Substitutions in a minibinder against a YokE-like PH domain-containing protein

The target is a YokE-like PH domain-containing protein from Planococcaceae.

Target sequence: MAHPAKMLKELKELKPDASIEYWIFGIFHTSRSDKVDGFKGLLAASKETVIFKSGGSGEDSYIMEIPLKEVKDVQADLNGTVNMIINLIDGGYMEMSFISRGAPKEFLSFLKTHGENSQDELPTIENSKK

Starting binder sequence: SAEERKAIVDTLAQIAYALFEKYEDYLSPKQVREIKKYLRILYLLKKYGGKNAVEEAIDTLGKIIKLIIEPN

In silico complex, binder last:
């Protein structure tokens, strides 16, 4: 079984300047890598970036970093099976499903606060907050 | 009702994930990838499933169980 605390320690050693604030652990999918086929791992947020680190070894181990300025919006379902999708300004995405550890409510709030709703060239209708 | 169907699918998805987490270390990488595909189907059924979502989720959970009990 993967150990998120050990993975977080390893990530902090690899990215000591990241100032990781919140993280979640689950099954990751993304448009940014054609290798990602449901890797289990840790998705961590800082004020500048979102970083995924897999918990696997060998060919299943990788790290991916996306600047927060590339985040368009974040959507989550926090009931039951916890899931979250981070849409990117280029139409891409990062998705965590079956989130089982970490702080998903705080992670979501943090991304909505620091991930910028500022728009880009790609059209996105502002989601109603009502 | 649609809300009741979503809740049932969600419960089935939680069961499927619990089984996967319990047995993952005993499965081949190929079996793990297949189960993750079925877990993604359960995720999509929770999110977008229609009137047949419960039946589809039961079938999908059954496929996950088969992969766990009949490895390789």
């Amino acid at each position: 079984m993967a150990h998120p605390a050990k993975m977080l320690k390893e990530l902090k050693e690899l990215k000591p300047d990241a100032s990781i604030e919140y993280w979640i652990f689950g099954i990751f999918h993304t448009s940014r890598s054609d290798k990602v086929d449901g890797f289990k791992g840790l998705l961590a947020a800082s004020k500048e970036t979102v970083i995924f680190k897999s918990g696997g070894s060998g060919e299943d181990s990788y790290i991916m970093e996306i600047p927060l300025k590339e985040v368009k919006d974040v959507q989550a379902d926090l009931n039951g099976t916890v899931n979250m999708i981070i849409n990117l300004i280029d139409g891409g995405y990062m998705e965590m499903s079956f989130i089982s550890r970490g702080a998903p409510k705080e992670f979501l709030s943090f991304l909505k606060t620091h991930g910028e709703n500022s728009q880009d060239e790609l059209p996105t209708i502002e989601n109603s907050k009502k | 009702s649609a809300e009741e169907r979503k809740a049932i699918v969600d419960t089935l998805a939680q069961i499927a994930y619990a089984l996967f987490e319990k047995y993952e270390d005993y499965l081949s990488p190929k079996q793990v990838r297949e189960i993750k595909k079925y877990l993604r189907i359960l995720y999509l059924l929770k999110k977008y499933g229609g009137k047949n979502a419960v039946e589809e989720a039961i079938d999908t959970l059954g496929k996950i169980i088969k992969l766990i009990i009949e490895p390789n």

All structures and binding outcomes here are computed predictions, and none has been tested experimentally.

Design 1. The binder substitutions A13F/D25V/R33N are predicted to be strongly deleterious relative to the starting sequence, which remains the template (the best design so far). In the template's helix 1, A13 rests against target F98 and D25 hydrogen-bonds to the backbone of target M1, while R33 in helix 2 has no stable partner. The variant has no reliable bound model. Phenylalanine may crowd F98, but the three effects cannot be separated.

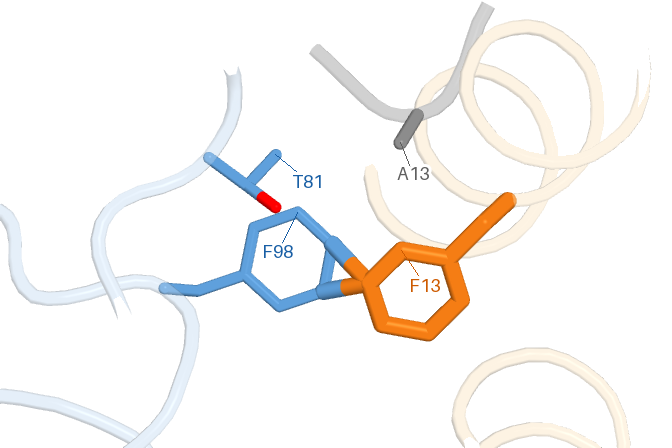
A13F near target T81 and F98, with the old side chain in gray, the new one in orange and target residues in blue. Dashes in these pictures mark polar contacts in a single prediction; some don't hold up in repeat predictions, and the text doesn't count them.

Design 2. L39T is computed to be highly unfavorable. Binder L39, in helix 2, lies against target F98, and with threonine the binder cannot be placed with confidence. The shorter, more polar side chain probably covers the aromatic ring poorly.

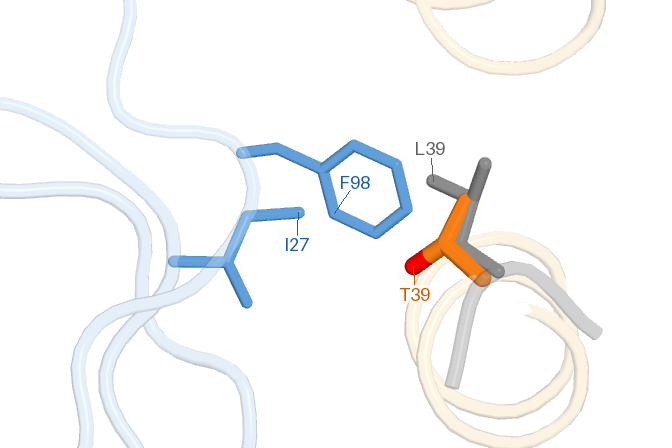
L39T with target I27 and F98.

Design 3. D10E, in helix 1, is predicted to be severely deleterious. Binder D10 touches target G80 and hydrogen-bonds to both the backbone and side chain of target T81. Glutamate keeps the charge but yields no dependable complex, suggesting that this loop needs the carboxylate at aspartate's shorter reach.

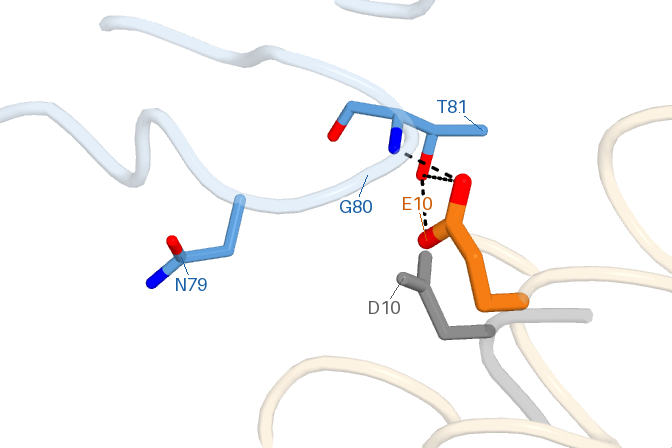
D10E beside target N79, G80 and T81.

Design 4. T60S is computed to be favorable and enters the template. Neither residue at this helix 3 position makes a persistent contact with the target, so the interface does not explain the gain.

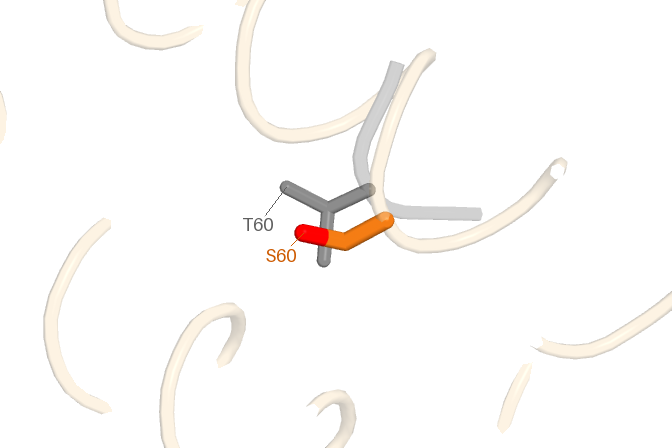
T60S, with no target residue close enough to draw.

Design 5. For L39Y, the computed effect is highly unfavorable. The template's leucine contact with target F98 gives way to an uncertain binding mode. Since smaller threonine and larger tyrosine both fare poorly, the site appears to need a medium-sized, nonpolar side chain.

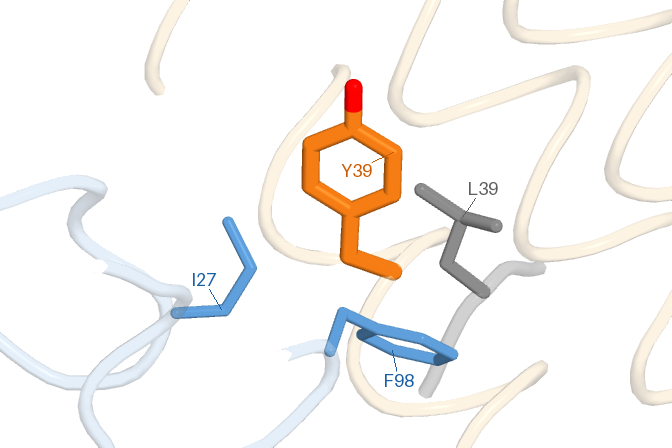
L39Y with target I27 and F98.

Design 6. Together, K36A/K46A/V54I are predicted to be deleterious. In helix 2, A36 still touches target G38 but lacks the lysine's hydrogen bond to its backbone. Binder A46 gives up a salt bridge to target D77 and hydrogen bonds to target N79 and T81, while position 54 stays off the interface. The binder shifts, and its E21 trades target R101 for K40. Losing the polar anchors is a plausible cause, though no single substitution is isolated.

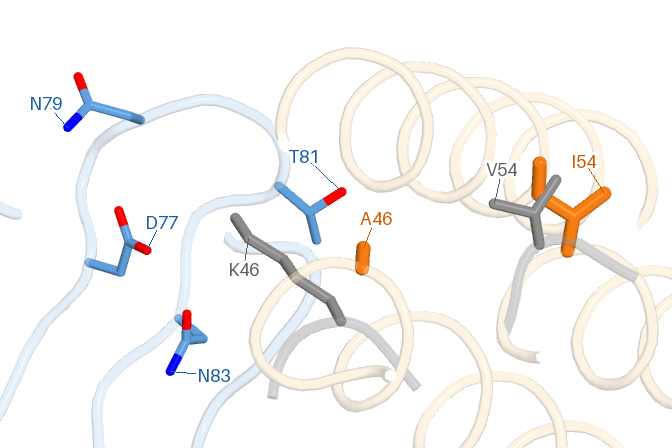
K46A and V54I, with target D77, N79, T81 and N83.

Design 7. On its own, V54I is predicted to be neutral and is not retained. Neither side chain at this helix 3 position engages the target. The loss in design 6 therefore probably stems from one or both alanines.

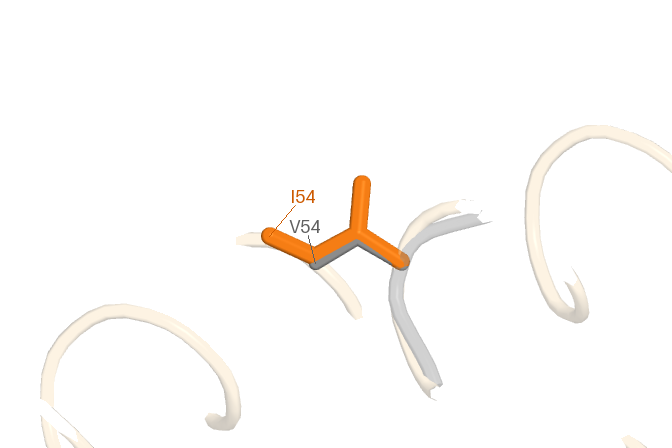
V54I, with no target residue within drawing range.

Design 8. The combination E24L/R40N/K47R is computed to be very unfavorable. In the template, binder E24 in helix 1 pairs with target K40. In helix 2, R40 and K47 both pair with target E95, and R40 also lies against target H29. No credible complex is obtained for the variant. Removing two charged partners may be responsible, but their shares are unknown.

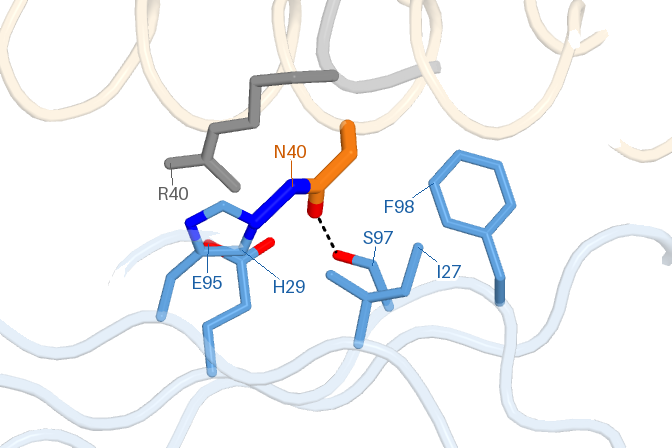
R40N facing target I27, H29, E95, S97 and F98.

Design 9. F20E is predicted to be deleterious. Binder F20, in helix 1, only grazes target K40, whereas glutamate forms a salt bridge with it. Binder E21 also gains a bridge to target K40, and binder Y17 a hydrogen bond to target S100. These added contacts do not account for the decline. The phenylalanine may instead support the binder's own fold.

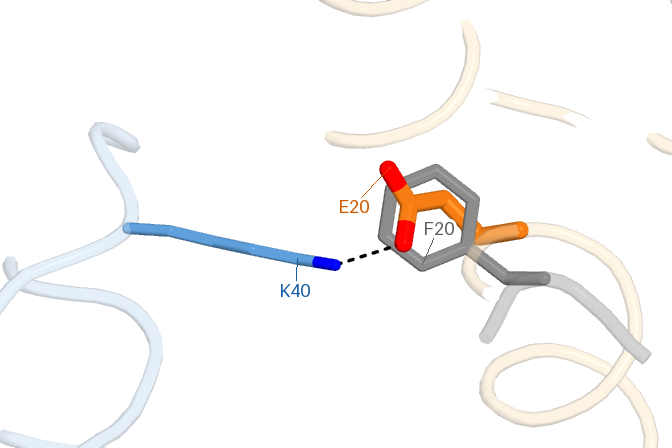
F20E next to target K40.

Design 10. The charge reversal E21R is computed to be strongly unfavorable. Binder E21, in helix 1, forms a salt bridge with R101 on a target loop. Arginine puts a positive charge close to that same residue, likely replacing attraction with repulsion.

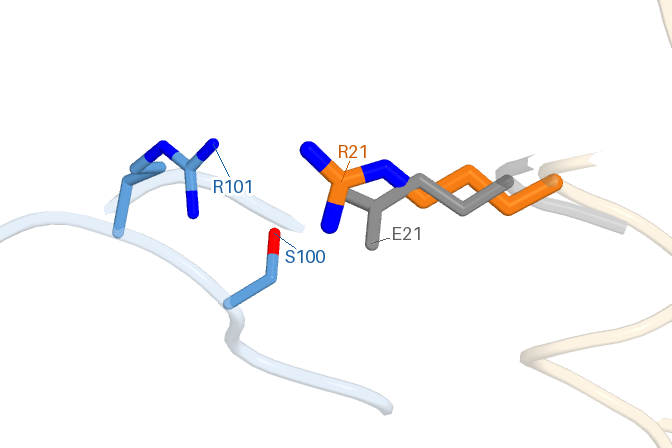
E21R near target S100 and R101.

Design 11. K46Y is predicted to be beneficial and is carried forward. The lysine's salt bridge and loop hydrogen bonds are replaced by a hydrogen bond to target D77 and packing against target T81, so a charge is evidently not essential here. Elsewhere, binder Y17 gains contact with target I27, binder E21 switches from target R101 to K40, and binder Q14 leaves target G80 and T81. Binder K36 now sits near the like-charged target K35. The gain may reflect this wider rearrangement as well as the tyrosine's own contacts.

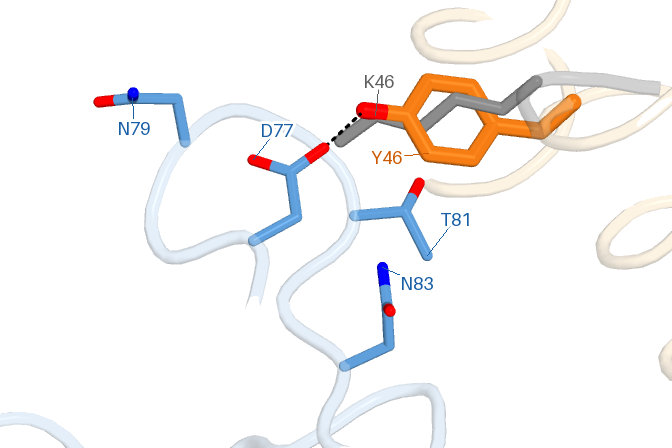
K46Y with target D77, N79, T81 and N83.

Design 12. Although conservative, K36R is computed to be highly unfavorable. In the current template, binder K36 forms a salt bridge with target D37 and a hydrogen bond to the backbone of target G38. Arginine keeps the hydrogen bond and touches target G38 and F39, but loses D37, while binder R40 loses a hydrogen bond to target H29. The bulky guanidinium group may fit this loop poorly and disturb its neighbor.

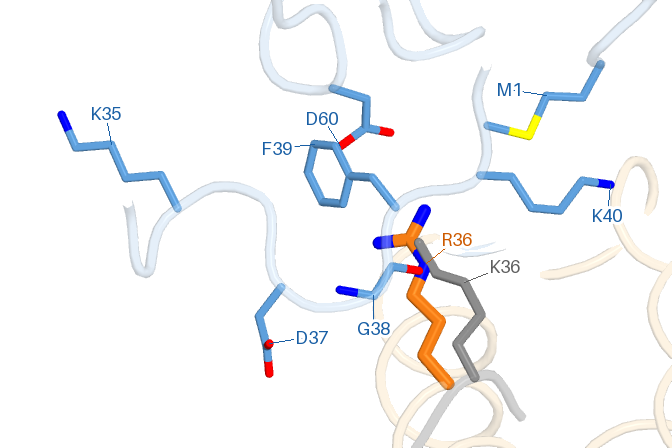
K36R among target K35, D37, G38, F39 and K40.

Design 13. R40M has a large deleterious predicted effect. Methionine preserves the packing against target H29, but cannot replace the arginine's hydrogen bond to it or the salt bridge to target E95. Nonpolar contact alone seems insufficient against these strand residues.

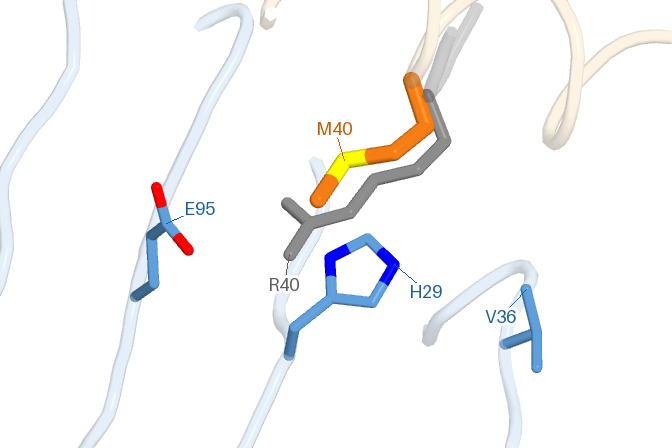
R40M with target H29, V36 and E95.

Design 14. R40S is computed to be very unfavorable. Serine lacks the length and charge with which arginine spans target H29 and E95, and the binder's position becomes uncertain. With designs 8 and 13, this points to a need for a long, positive side chain.

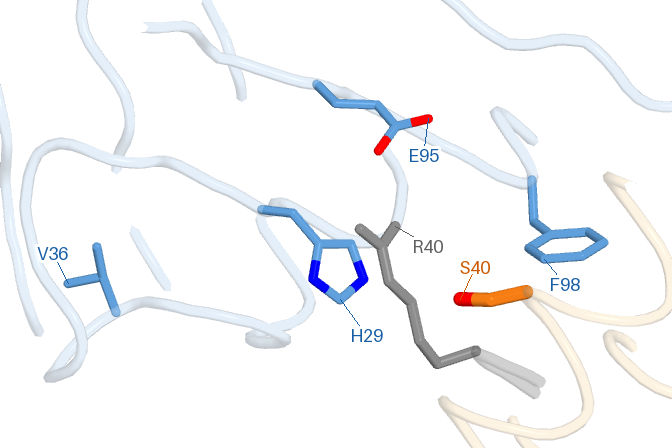
R40S with target H29, V36, E95 and F98.

Design 15. K30R/K36M/Y46K is predicted to be beneficial and becomes the template. Binder position 30, in helix 2, has no lasting target contact before or after. Binder M36 gives up the lysine's polar bonds, but packs against target I27, D37 and F39 and removes the positive charge near target K35. The restored K46 again bonds to target D77, N79 and T81, and binder Q14 and E21 regain their original partners. Methionine's nonpolar fit is a reasonable explanation for the gain, although it is never tested alone.

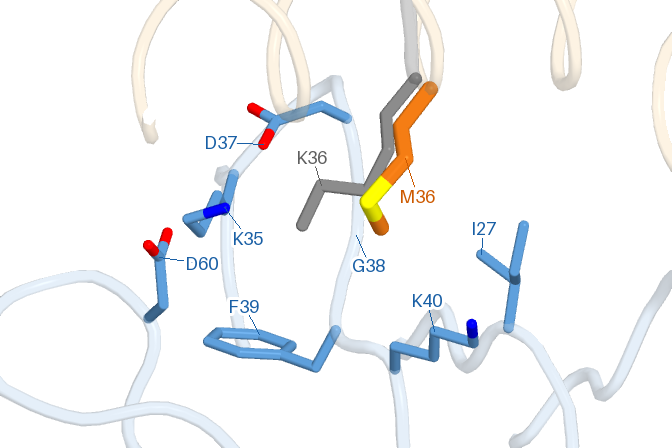
K36M among target I27, K35, D37, G38 and F39.

Design 16. The computed effect of K46R is neutral, and lysine is kept. Arginine retains the salt bridge to target D77 and the hydrogen bond to the backbone of target N79, but not the bonds to target T81. Binder Q14 also loses T81, while binder Y43 gains a hydrogen bond to target N83. These changes appear to balance.

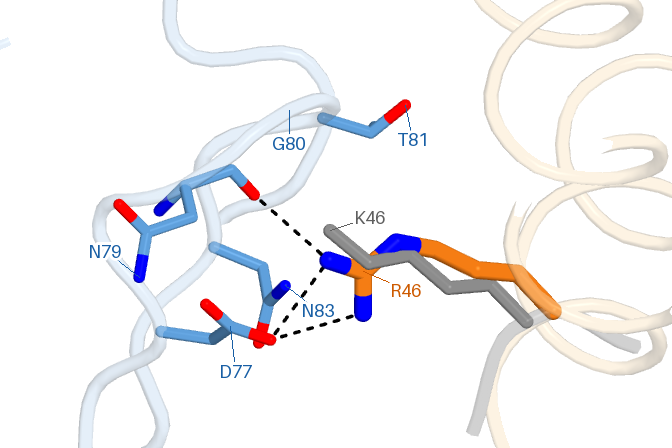
R46 in place of K46, with target D77, N79, T81 and N83.

Design 17. D10Q/K37Y/Y43K is computed to be strongly unfavorable. Binder Q10 still touches target G80 but makes no hydrogen bonds to target T81. In helix 2, Y37 loses the lysine's contact with target D37. Binder K43 forms a salt bridge with target E95 and still reaches target N83, but gives up the tyrosine's packing on target S97 and F98. Any of these losses could contribute, and the one at position 10 is consistent with design 3.

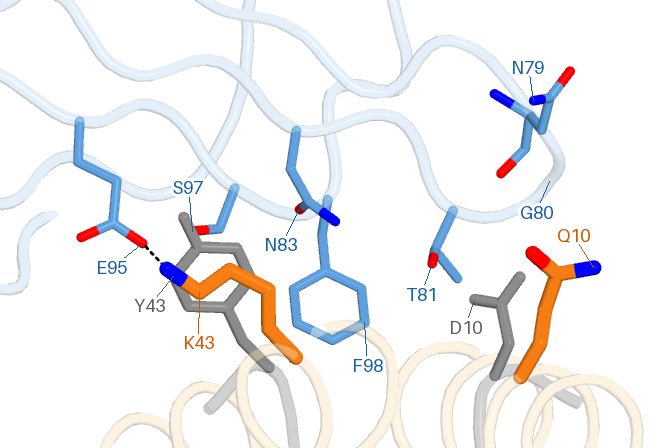
Y43K and D10Q with target G80, T81, N83, E95, S97 and F98.

The best design overall is design 15, which differs from the start by K30R/K36M/T60S. It is predicted to be far more favorable than the starting binder, and its interface is modelled with confidence.

Final binder sequence: SAEERKAIVDTLAQIAYALFEKYEDYLSPRQVREIMKYLRILYLLKKYGGKNAVEEAIDSLGKIIKLIIEPN

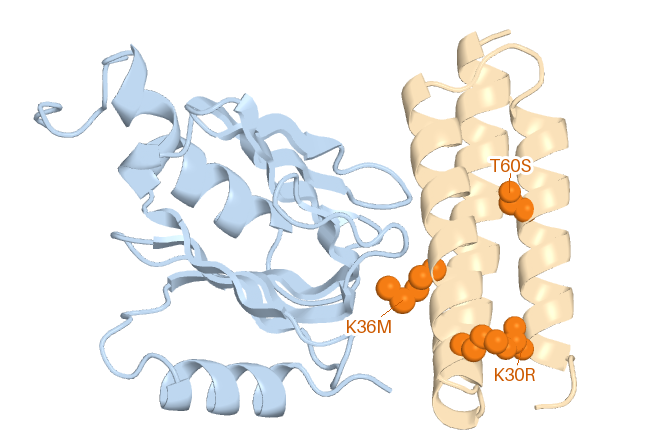
The final complex, with the target in pale blue, the binder in pale orange and side chains that differ from the start as orange spheres.

For this target, the predictions favor nonpolar packing around F98, bordered by well-placed polar groups. Binder A13, Y17, L39 and Y43 surround target F98, with leucine preferred over threonine or tyrosine at position 39. Methionine at binder position 36 extends the packing to target I27 and F39. The target's G80–T81 loop favors a short aspartate at binder position 10, and target H29 and E95 favor arginine at position 40. Binder position 46 accepts lysine, arginine or tyrosine, each able to donate a hydrogen bond to target D77. The best design also keeps acidic E21 and E24 opposite target R101 and K40.

The predictions argue against lengthening binder D10, removing the charge of R40, placing arginine at position 21 or 36, and exchanging F20 for an extra salt bridge. Even conservative substitutions at the interface can carry a large predicted cost.